The target is 9097_t:CDS:1 from Gigasporaceae, possibly a single domain of it: MTDPTLYSDKFITVTSKNLIIKNYYFPFAGSLTIPLTEIDSVDNAEDLNLWMLSMKEWGMGLSNIWFALDFTRSFLPKDKIGIVTVKNGWIRKGFSVKDVAGIDTLKSAWRDNADNQ

The starting antibody Fv, with VH and VL each numbered sequentially: VH: QVQLQQSGPGLVKPSQTLSLTCGISGDSVSSSGYIWNWLRQSPSRGLEWLGRTAYIGFWLNDYAVSMKSRITINPDTSRNQFSLQLNSVTPEDTAVYYCARTDFDFLLGRMSGSDVWGRGTLVTVSS VL: QSVLTQPPSASGTPGQRVTISCSGSSSINDRYNVNWYQQVPGKPPKLLIYYNDKRASGVSDRFSGSKSGTSASLAISGLQSEDEADYYCEAMDSRNFGQVFGGGTKLTVL

Folding the sequences together gives this model.
């Protein structure tokens, strides 16, 4: 069994089994790896009607979302800002993508893992 | 190993503030691996979650939607405890009040179940 | 509405297997995890099962949990008189992150 990469950019990597959010932890910019089987929801900032002022370049925003580092996030369209909630999760995970296909790929891979449960 | 000791008055008059304290032994209220909860239980409402506080590099609180206007939960690191204040009580707030600890995976932001409970404090709201 | 529904009572005889169901409303989606608690009269709840099927430390393997779709179950095998208690399920509301408890099931051992 392998875990092939389905999408990768400077912010995230999506494999067949995992989401990897780069530069997540303050202050050393460690990565967060989330098994796709642990994901409860995948949305973008447009879907959630998030204000740009409620989002951070790095850290806790106004809506229980911890954002991985992106100094350019305030210039991104909302459909390039992904939000993931894990099962029983209180703290949501925010990240950027270079291409909206990153979020679409994540949703597809997540659904494939849910169907195989 | 970890124990929760509740204290506070068992009788409160209507319109006053209910105030309870939960002392922690064997762990720290500021430990990043745990969430500290208040709950209550009554025959008419069953078991109800009231709110939580946790330290995750800063303090984060969350309260039951029905209680938000009346409730405050405060950690106290110097005394290693956390408190419940419920304003403007009525007889419908009569219940056994519990404090409880929930395991929290800070890295994933995920909660498990409440694995350590206080013994409970019956609070009666009556004139 | 965010409601967890349990039967109000259940019963069995010593040695039998008993199951207690827990079902949620649409706001507690089919991927949510369920915890189970036992409460003996006069005592606080005790965690039995977390994350649907994981036993808490010190809990007998006679207790097991499972979840299928929006319905979760607690099973007690080899029923004993000391299993007579109230049993509660719990899950998190995905909209507001609050905890929701079922109404409880009183288990009687005949």
């Amino acid at each position: 069994m392998t875990d092939p990469t389905l999408y990768s950019d400077k912010f995230i990597t999506v494999t067949s089994k995992n989401l990897i959010i780069k530069n997540y932890y303050f202050p050393f910019a460690g990565s967060l790896t989330i098994p796709l089987t642990e994901i409860d929801s995948v949305d973008n900032a447009e879907d959630l009607n998030l204000w740009m002022l409620s989002m951070k370049e790095w850290g806790m925003g106004l809506s229980n979302i911890w954002f991985a580092l992106d100094f350019t996030r305030s210039f991104l369209p909302k459909d390039k800002i992904g939000i993931v909630t894990v099962k029983n999760g209180w703290i949501r995970k925010g990240f950027s993508v270079k291409d909206v296909a990153g979020i679409d790929t994540l949703k597809s891979a997540w659904r494939d893992n849910a169907d195989n449960q | 190993q970890v124990q929760l000791q509740q204290s506070g008055p068992g009788l409160v008059k209507p319109s006053q503030t209910l105030s309870l304290t939960c002392g922690i032994s064997g762990d720290s209220v500021s430990s990043s691996g745990y969430i500290w909860n208040w709950l209550r239980q009554s025959p008419s409402r069953g078991l109800e979650w009231l709110g939580r506080t946790a330290y995750i590099g800063f303090w984060l609180n969350d309260y039951a939607v029905s209680m938000k206007s009346r409730i405050t939960i405060n950690p106290d690191t110097s005394r290693n405890q956390f408190s419940l204040q419920l304003n403007s009580v009525t007889p419908e707030d009569t219940a056994v009040y519990y404090c409880a600890r929930t395991d929290f995976d800070f890295l994933l932001g995920r909660m498990s179940g409440s694995d350590v409970w206080g013994r409970g404090t019956l609070v009666t709201v009556s004139s | 509405q965010s409601v967890l529904t349990q039967p109000p009572s259940a019963s069995g005889t010593p040695g039998q297997r008993v199951t207690i169901s827990c079902s949620g409303s649409s706001s507690i989606n089919d991927r949510y995890n369920v915890n189970w608690y036992q409460q003996v009269p006069g005592k606080p709840p005790k965690l039995l099962i977390y994350y649907n099927d994981k036993r808490a430390s010190g809990v007998s393997d006679r207790f097991s949990g499972s979840k299928s779709g929006t319905s979760a179950s607690l099973a007690i095998s080899g029923l004993q008189s000391e299993d007579e208690a109230d049993y509660y399920c719990e899950a998190m509301d995905s909209r507001n992150f609050g905890q929701v408890f079922g109404g409880g099931t009183k288990l009687t051992v005949l």

All structures and effects described here are predictions from a model, and none has been checked by experiment.

VL Y32, in CDR-L1, has no consistent contact with the target. What does the substitution Y32→S do?

Result: The prediction is essentially unchanged, so the starting design remains the template, the best design so far. Serine only grazes target D40, and the ring seems to contribute little.

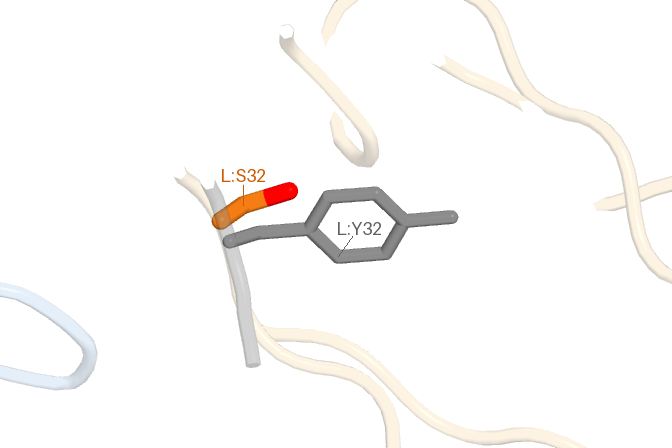
VL Y32→S, with no target residue near enough to draw; close-ups show old side chains in gray, new ones in orange and target residues in blue. Here and below, any dashes link polar atoms that lie close in one sampled model; the discussion ignores those that don't recur across predictions.

In CDR-H3, VH R110 forms a salt bridge with target E38 and lies against K87 and N88, while VH M111 rests on target W90 and hydrogen-bonds to N88, backbone to backbone. VL S94, in CDR-L3, has no regular contact. How do VH R110→H, VH M111→N and VL S94→H fare together?

Result: This variant comes out far behind in the prediction, with no reliable binding arrangement. Losing the charge facing E38 or the nonpolar cover on W90 could be responsible, but the three effects cannot be separated.

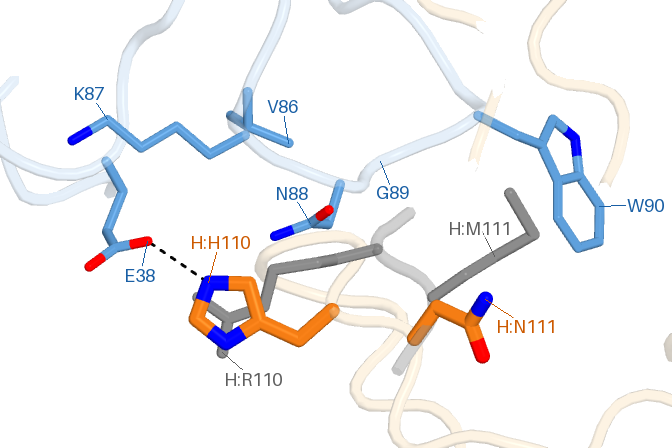
VH R110→H and M111→N, with target E38, K87, N88 and W90.

VH R52, in CDR-H2, lies against target W90. Can R52→I fill the same role?

Result: The substitution is predicted to destabilize the complex severely, and the model cannot place the antibody with confidence. Arginine's long, flat-tipped cation may suit the tryptophan ring in a way that a short, branched hydrocarbon does not.

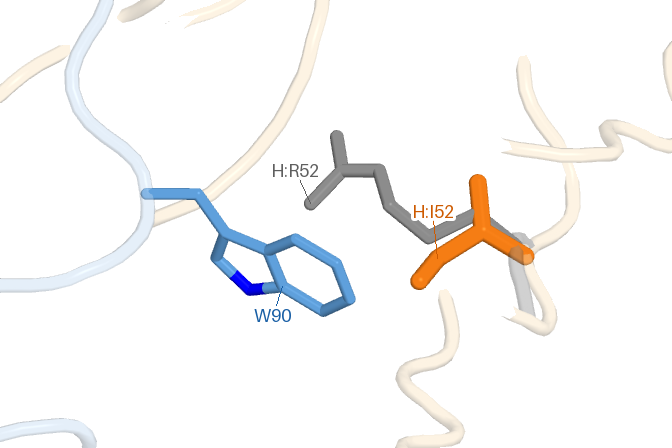
VH R52→I overlaid on the template's pose, with target W90.

VL N33, in CDR-L1, touches target N88 and hydrogen-bonds to it through both side chain and backbone. What happens with N33→L?

Result: The variant is expected to be a stronger binder and becomes the template. The hydrogen bonds disappear, but leucine nestles against both K87 and N88. Covering the hydrocarbon parts of these polar residues is probably worth more than the lost bonds.

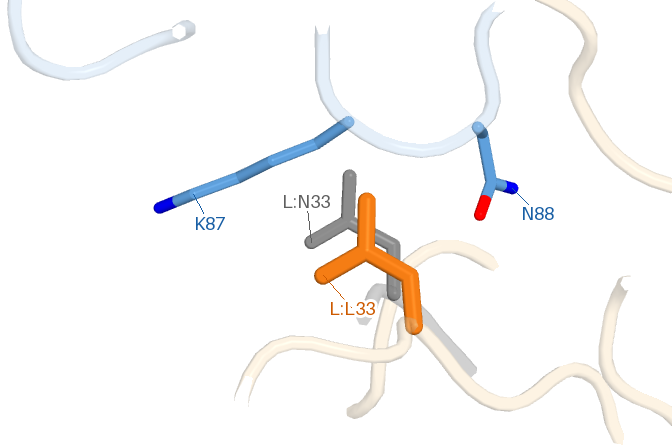
VL N33→L, with target K87 and N88.

VH G109, in CDR-H3, shares a backbone hydrogen bond with target W90. What comes of adding a side chain through G109→L?

Result: A much weaker binder is expected. Leucine reaches target Y24, I91 and K93, and its backbone bonds to K93, but the bond to W90 goes. VH F104 also leaves W90, and VH R110 leaves K87. The added bulk likely displaces a loop that depends on glycine to fit closely.

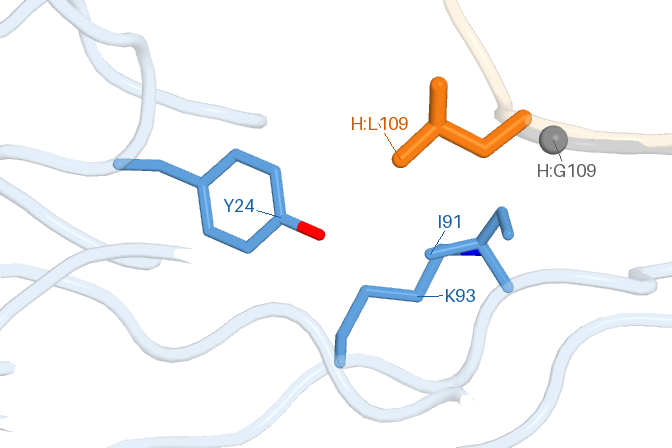
VH G109→L, with target Y24, I91 and K93.

VL M92, in CDR-L3, sits against target N88 and G89. How does M92→Y compare?

Result: It is predicted to stabilize the complex and is carried forward. Tyrosine keeps both contacts and adds a hydrogen bond to the G89 backbone, although VH R110 no longer packs against K87. Glycine leaves the target's backbone exposed, which may let the ring fit snugly.

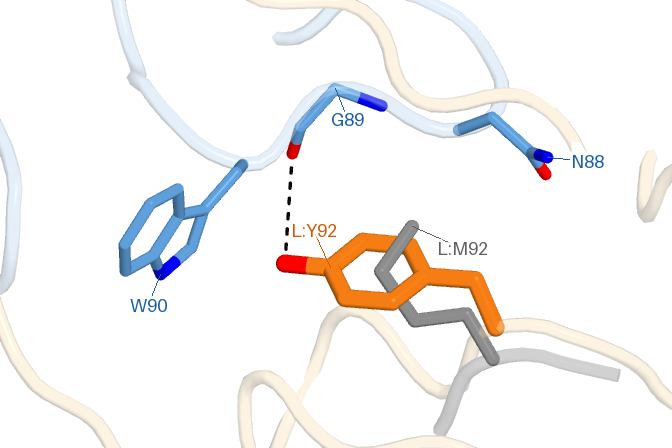
VL M92→Y, with target N88, G89 and W90.

VH R52 still rests on target W90. What if R52→W puts an aromatic ring there?

Result: The variant falls far behind in the prediction, and its placement on the target is uncertain. Like isoleucine, tryptophan lacks arginine's charge and flexible reach, either of which may matter.

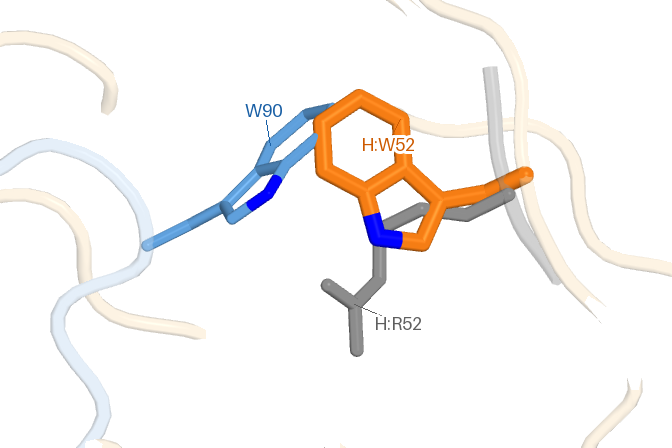
VH R52→W overlaid on the template's pose, with target W90.

VL F97, in CDR-L3, contacts target S63, N64, W90 and R92. With so many polar neighbors, how does F97→Q do?

Result: The complex is predicted to be greatly destabilized. Glutamine only brushes S63, N64 and R92 and misses W90, although VH R110 regains K87. The site appears to need a broad nonpolar surface.

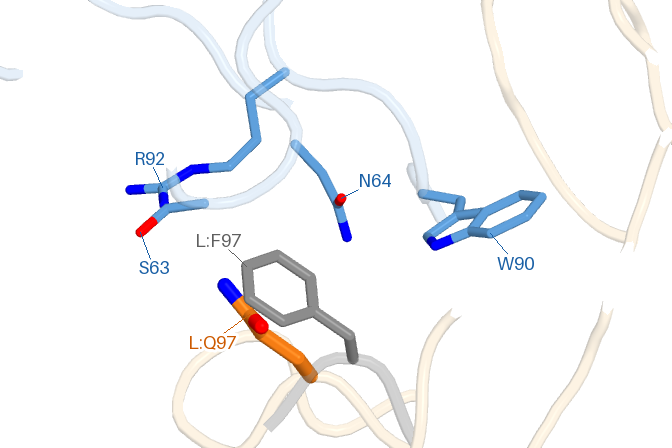
VL F97→Q, with target S63, N64, W90 and R92.

VH R110 now pairs with target E38, hydrogen-bonds to the K87 backbone and touches N88. VL Y32 has no lasting contact, and VL S94 just skims target D40. What is the joint effect of VH R110→K, VL Y32→S and VL S94→R?

Result: This variant comes out ahead in the prediction, and all three substitutions enter the template. K110 keeps the E38 salt bridge and lies along K87 and N88, while S32 stays clear of the target. R94 forms a salt bridge with D40 and a hydrogen bond to S41. Meanwhile, VL N29 loses its bond to D40 and VL F97 its contact with R92. The new charge pair is a plausible source of the gain, but its effect is not isolated.

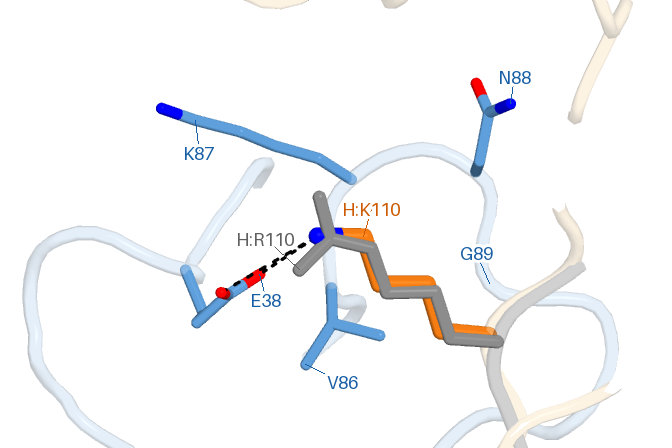
VH R110→K, with target E38, K87 and N88.

VH S30, in CDR-H1, makes no sustained contact. Does S30→T change anything?

Result: The variant is about level in the prediction, and the template keeps serine. Threonine also stays off the target, so its extra methyl presumably has nothing to engage.

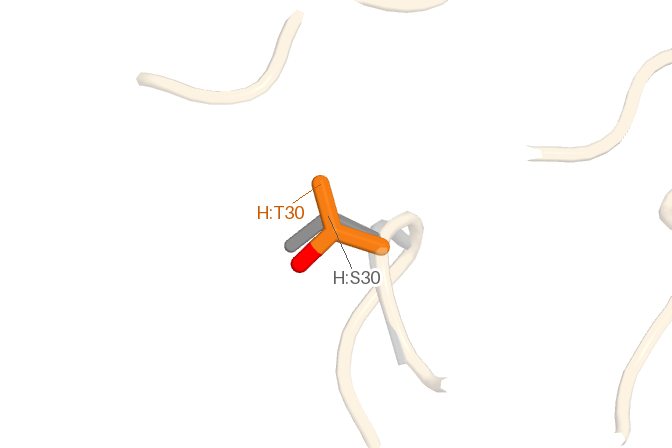
VH S30→T, with no target residue near enough to draw.

VL F97 now touches target S63, N64 and W90. What does adding a hydroxyl through F97→Y bring?

Result: A weaker binder is expected, so phenylalanine stays. Tyrosine retains all three contacts and hydrogen-bonds to the S63 backbone, so the contacts do not explain the decline. As with glutamine, burying a polar group here may be costly.

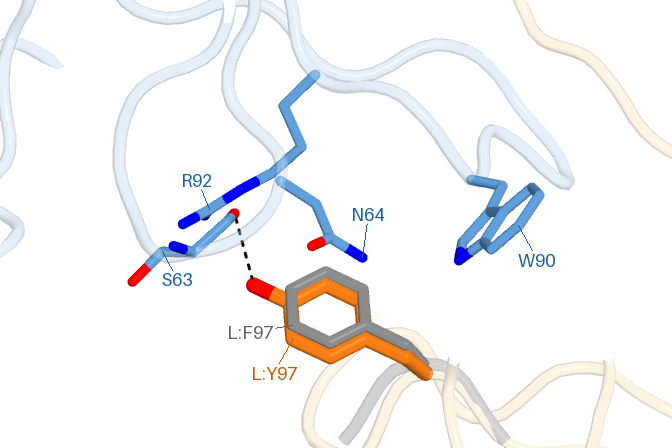
VL F97→Y, with target S63, N64, W90 and R92.

VH R52 remains against target W90 in the updated template. How does R52→W fare in this setting?

Result: It is again predicted to destabilize the complex severely, with no dependable placement. The preference for arginine seems to persist despite the changes elsewhere.

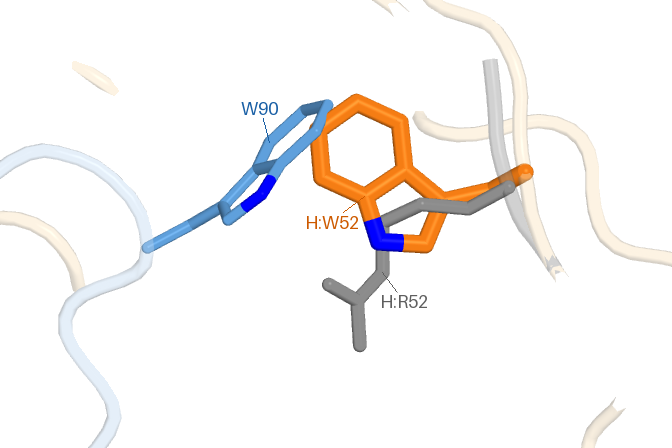
VH R52→W overlaid on the updated template's pose, with target W90.

VH A54, in CDR-H2, also touches target W90. What follows from A54→P?

Result: The variant is expected to bind much more weakly. Proline still meets W90, but VH L107 stops packing against target Y25, and VL F97 loses S63 and W90. Proline's constrained backbone may shift how the whole antibody sits.

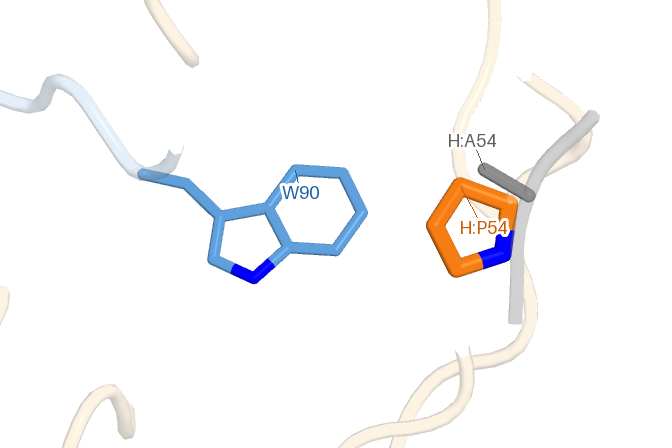
VH A54→P, with target W90.

VL Y92 covers target N88 and G89 and hydrogen-bonds to the G89 backbone. How does Y92→L compare?

Result: Predicted stability is about the same, and tyrosine is retained. Leucine touches only N88. VL F97 trades target S63 for R92, and VL R94 no longer packs against D40. The G89 hydrogen bond thus seems dispensable in this template, and tyrosine's earlier gain may owe something to shape.

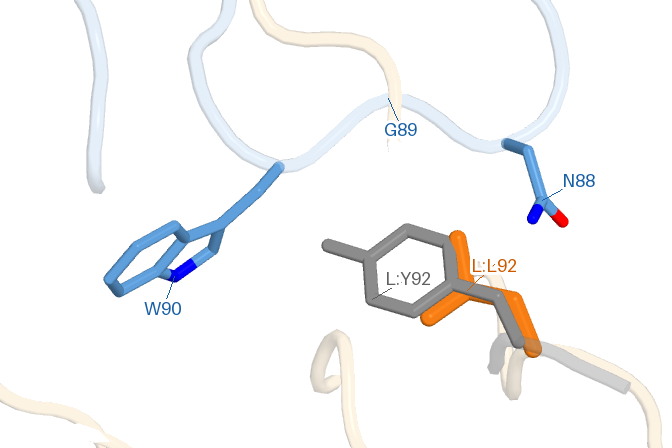
VL Y92→L, with target N88, G89 and W90.

The best design carries VH R110→K with VL Y32→S, N33→L, M92→Y and S94→R. It comes out far ahead of the start in the prediction, with a confidently modelled interface.

Its sequence is: VH: QVQLQQSGPGLVKPSQTLSLTCGISGDSVSSSGYIWNWLRQSPSRGLEWLGRTAYIGFWLNDYAVSMKSRITINPDTSRNQFSLQLNSVTPEDTAVYYCARTDFDFLLGKMSGSDVWGRGTLVTVSS VL: QSVLTQPPSASGTPGQRVTISCSGSSSINDRSLVNWYQQVPGKPPKLLIYYNDKRASGVSDRFSGSKSGTSASLAISGLQSEDEADYYCEAYDRRNFGQVFGGGTKLTVL

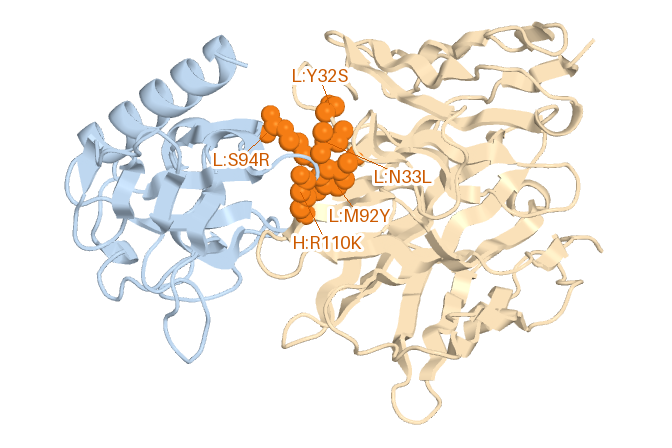
The final complex, with the target in pale blue, the antibody in pale orange and the substituted side chains as orange spheres.

The predictions favor a binder that wraps the target's K87 to W90 loop. W90 is the center, surrounded by VH I35, R52, A54, L60, F104 and M111 and VL F97, with a hydrogen bond from VH D62. Here they favor arginine at VH 52, alanine at VH 54, phenylalanine at VL 97, and glycine at VH 109 for close backbone pairing.

Along K87 to G89, they favor packing by leucine at VL 33 and tyrosine or leucine at VL 92. Positive side chains face the target's acids, with lysine or arginine at VH 110 for E38 and, in the best design, arginines at VL 31 and 94 for D40. VH 30 and VL 32 seem to matter little.

The changes to avoid, by these predictions, are isoleucine or tryptophan at VH 52, proline at VH 54, bulk at VH 109, polar groups at VL 97, and the combination of VH H110, VH N111 and VL H94.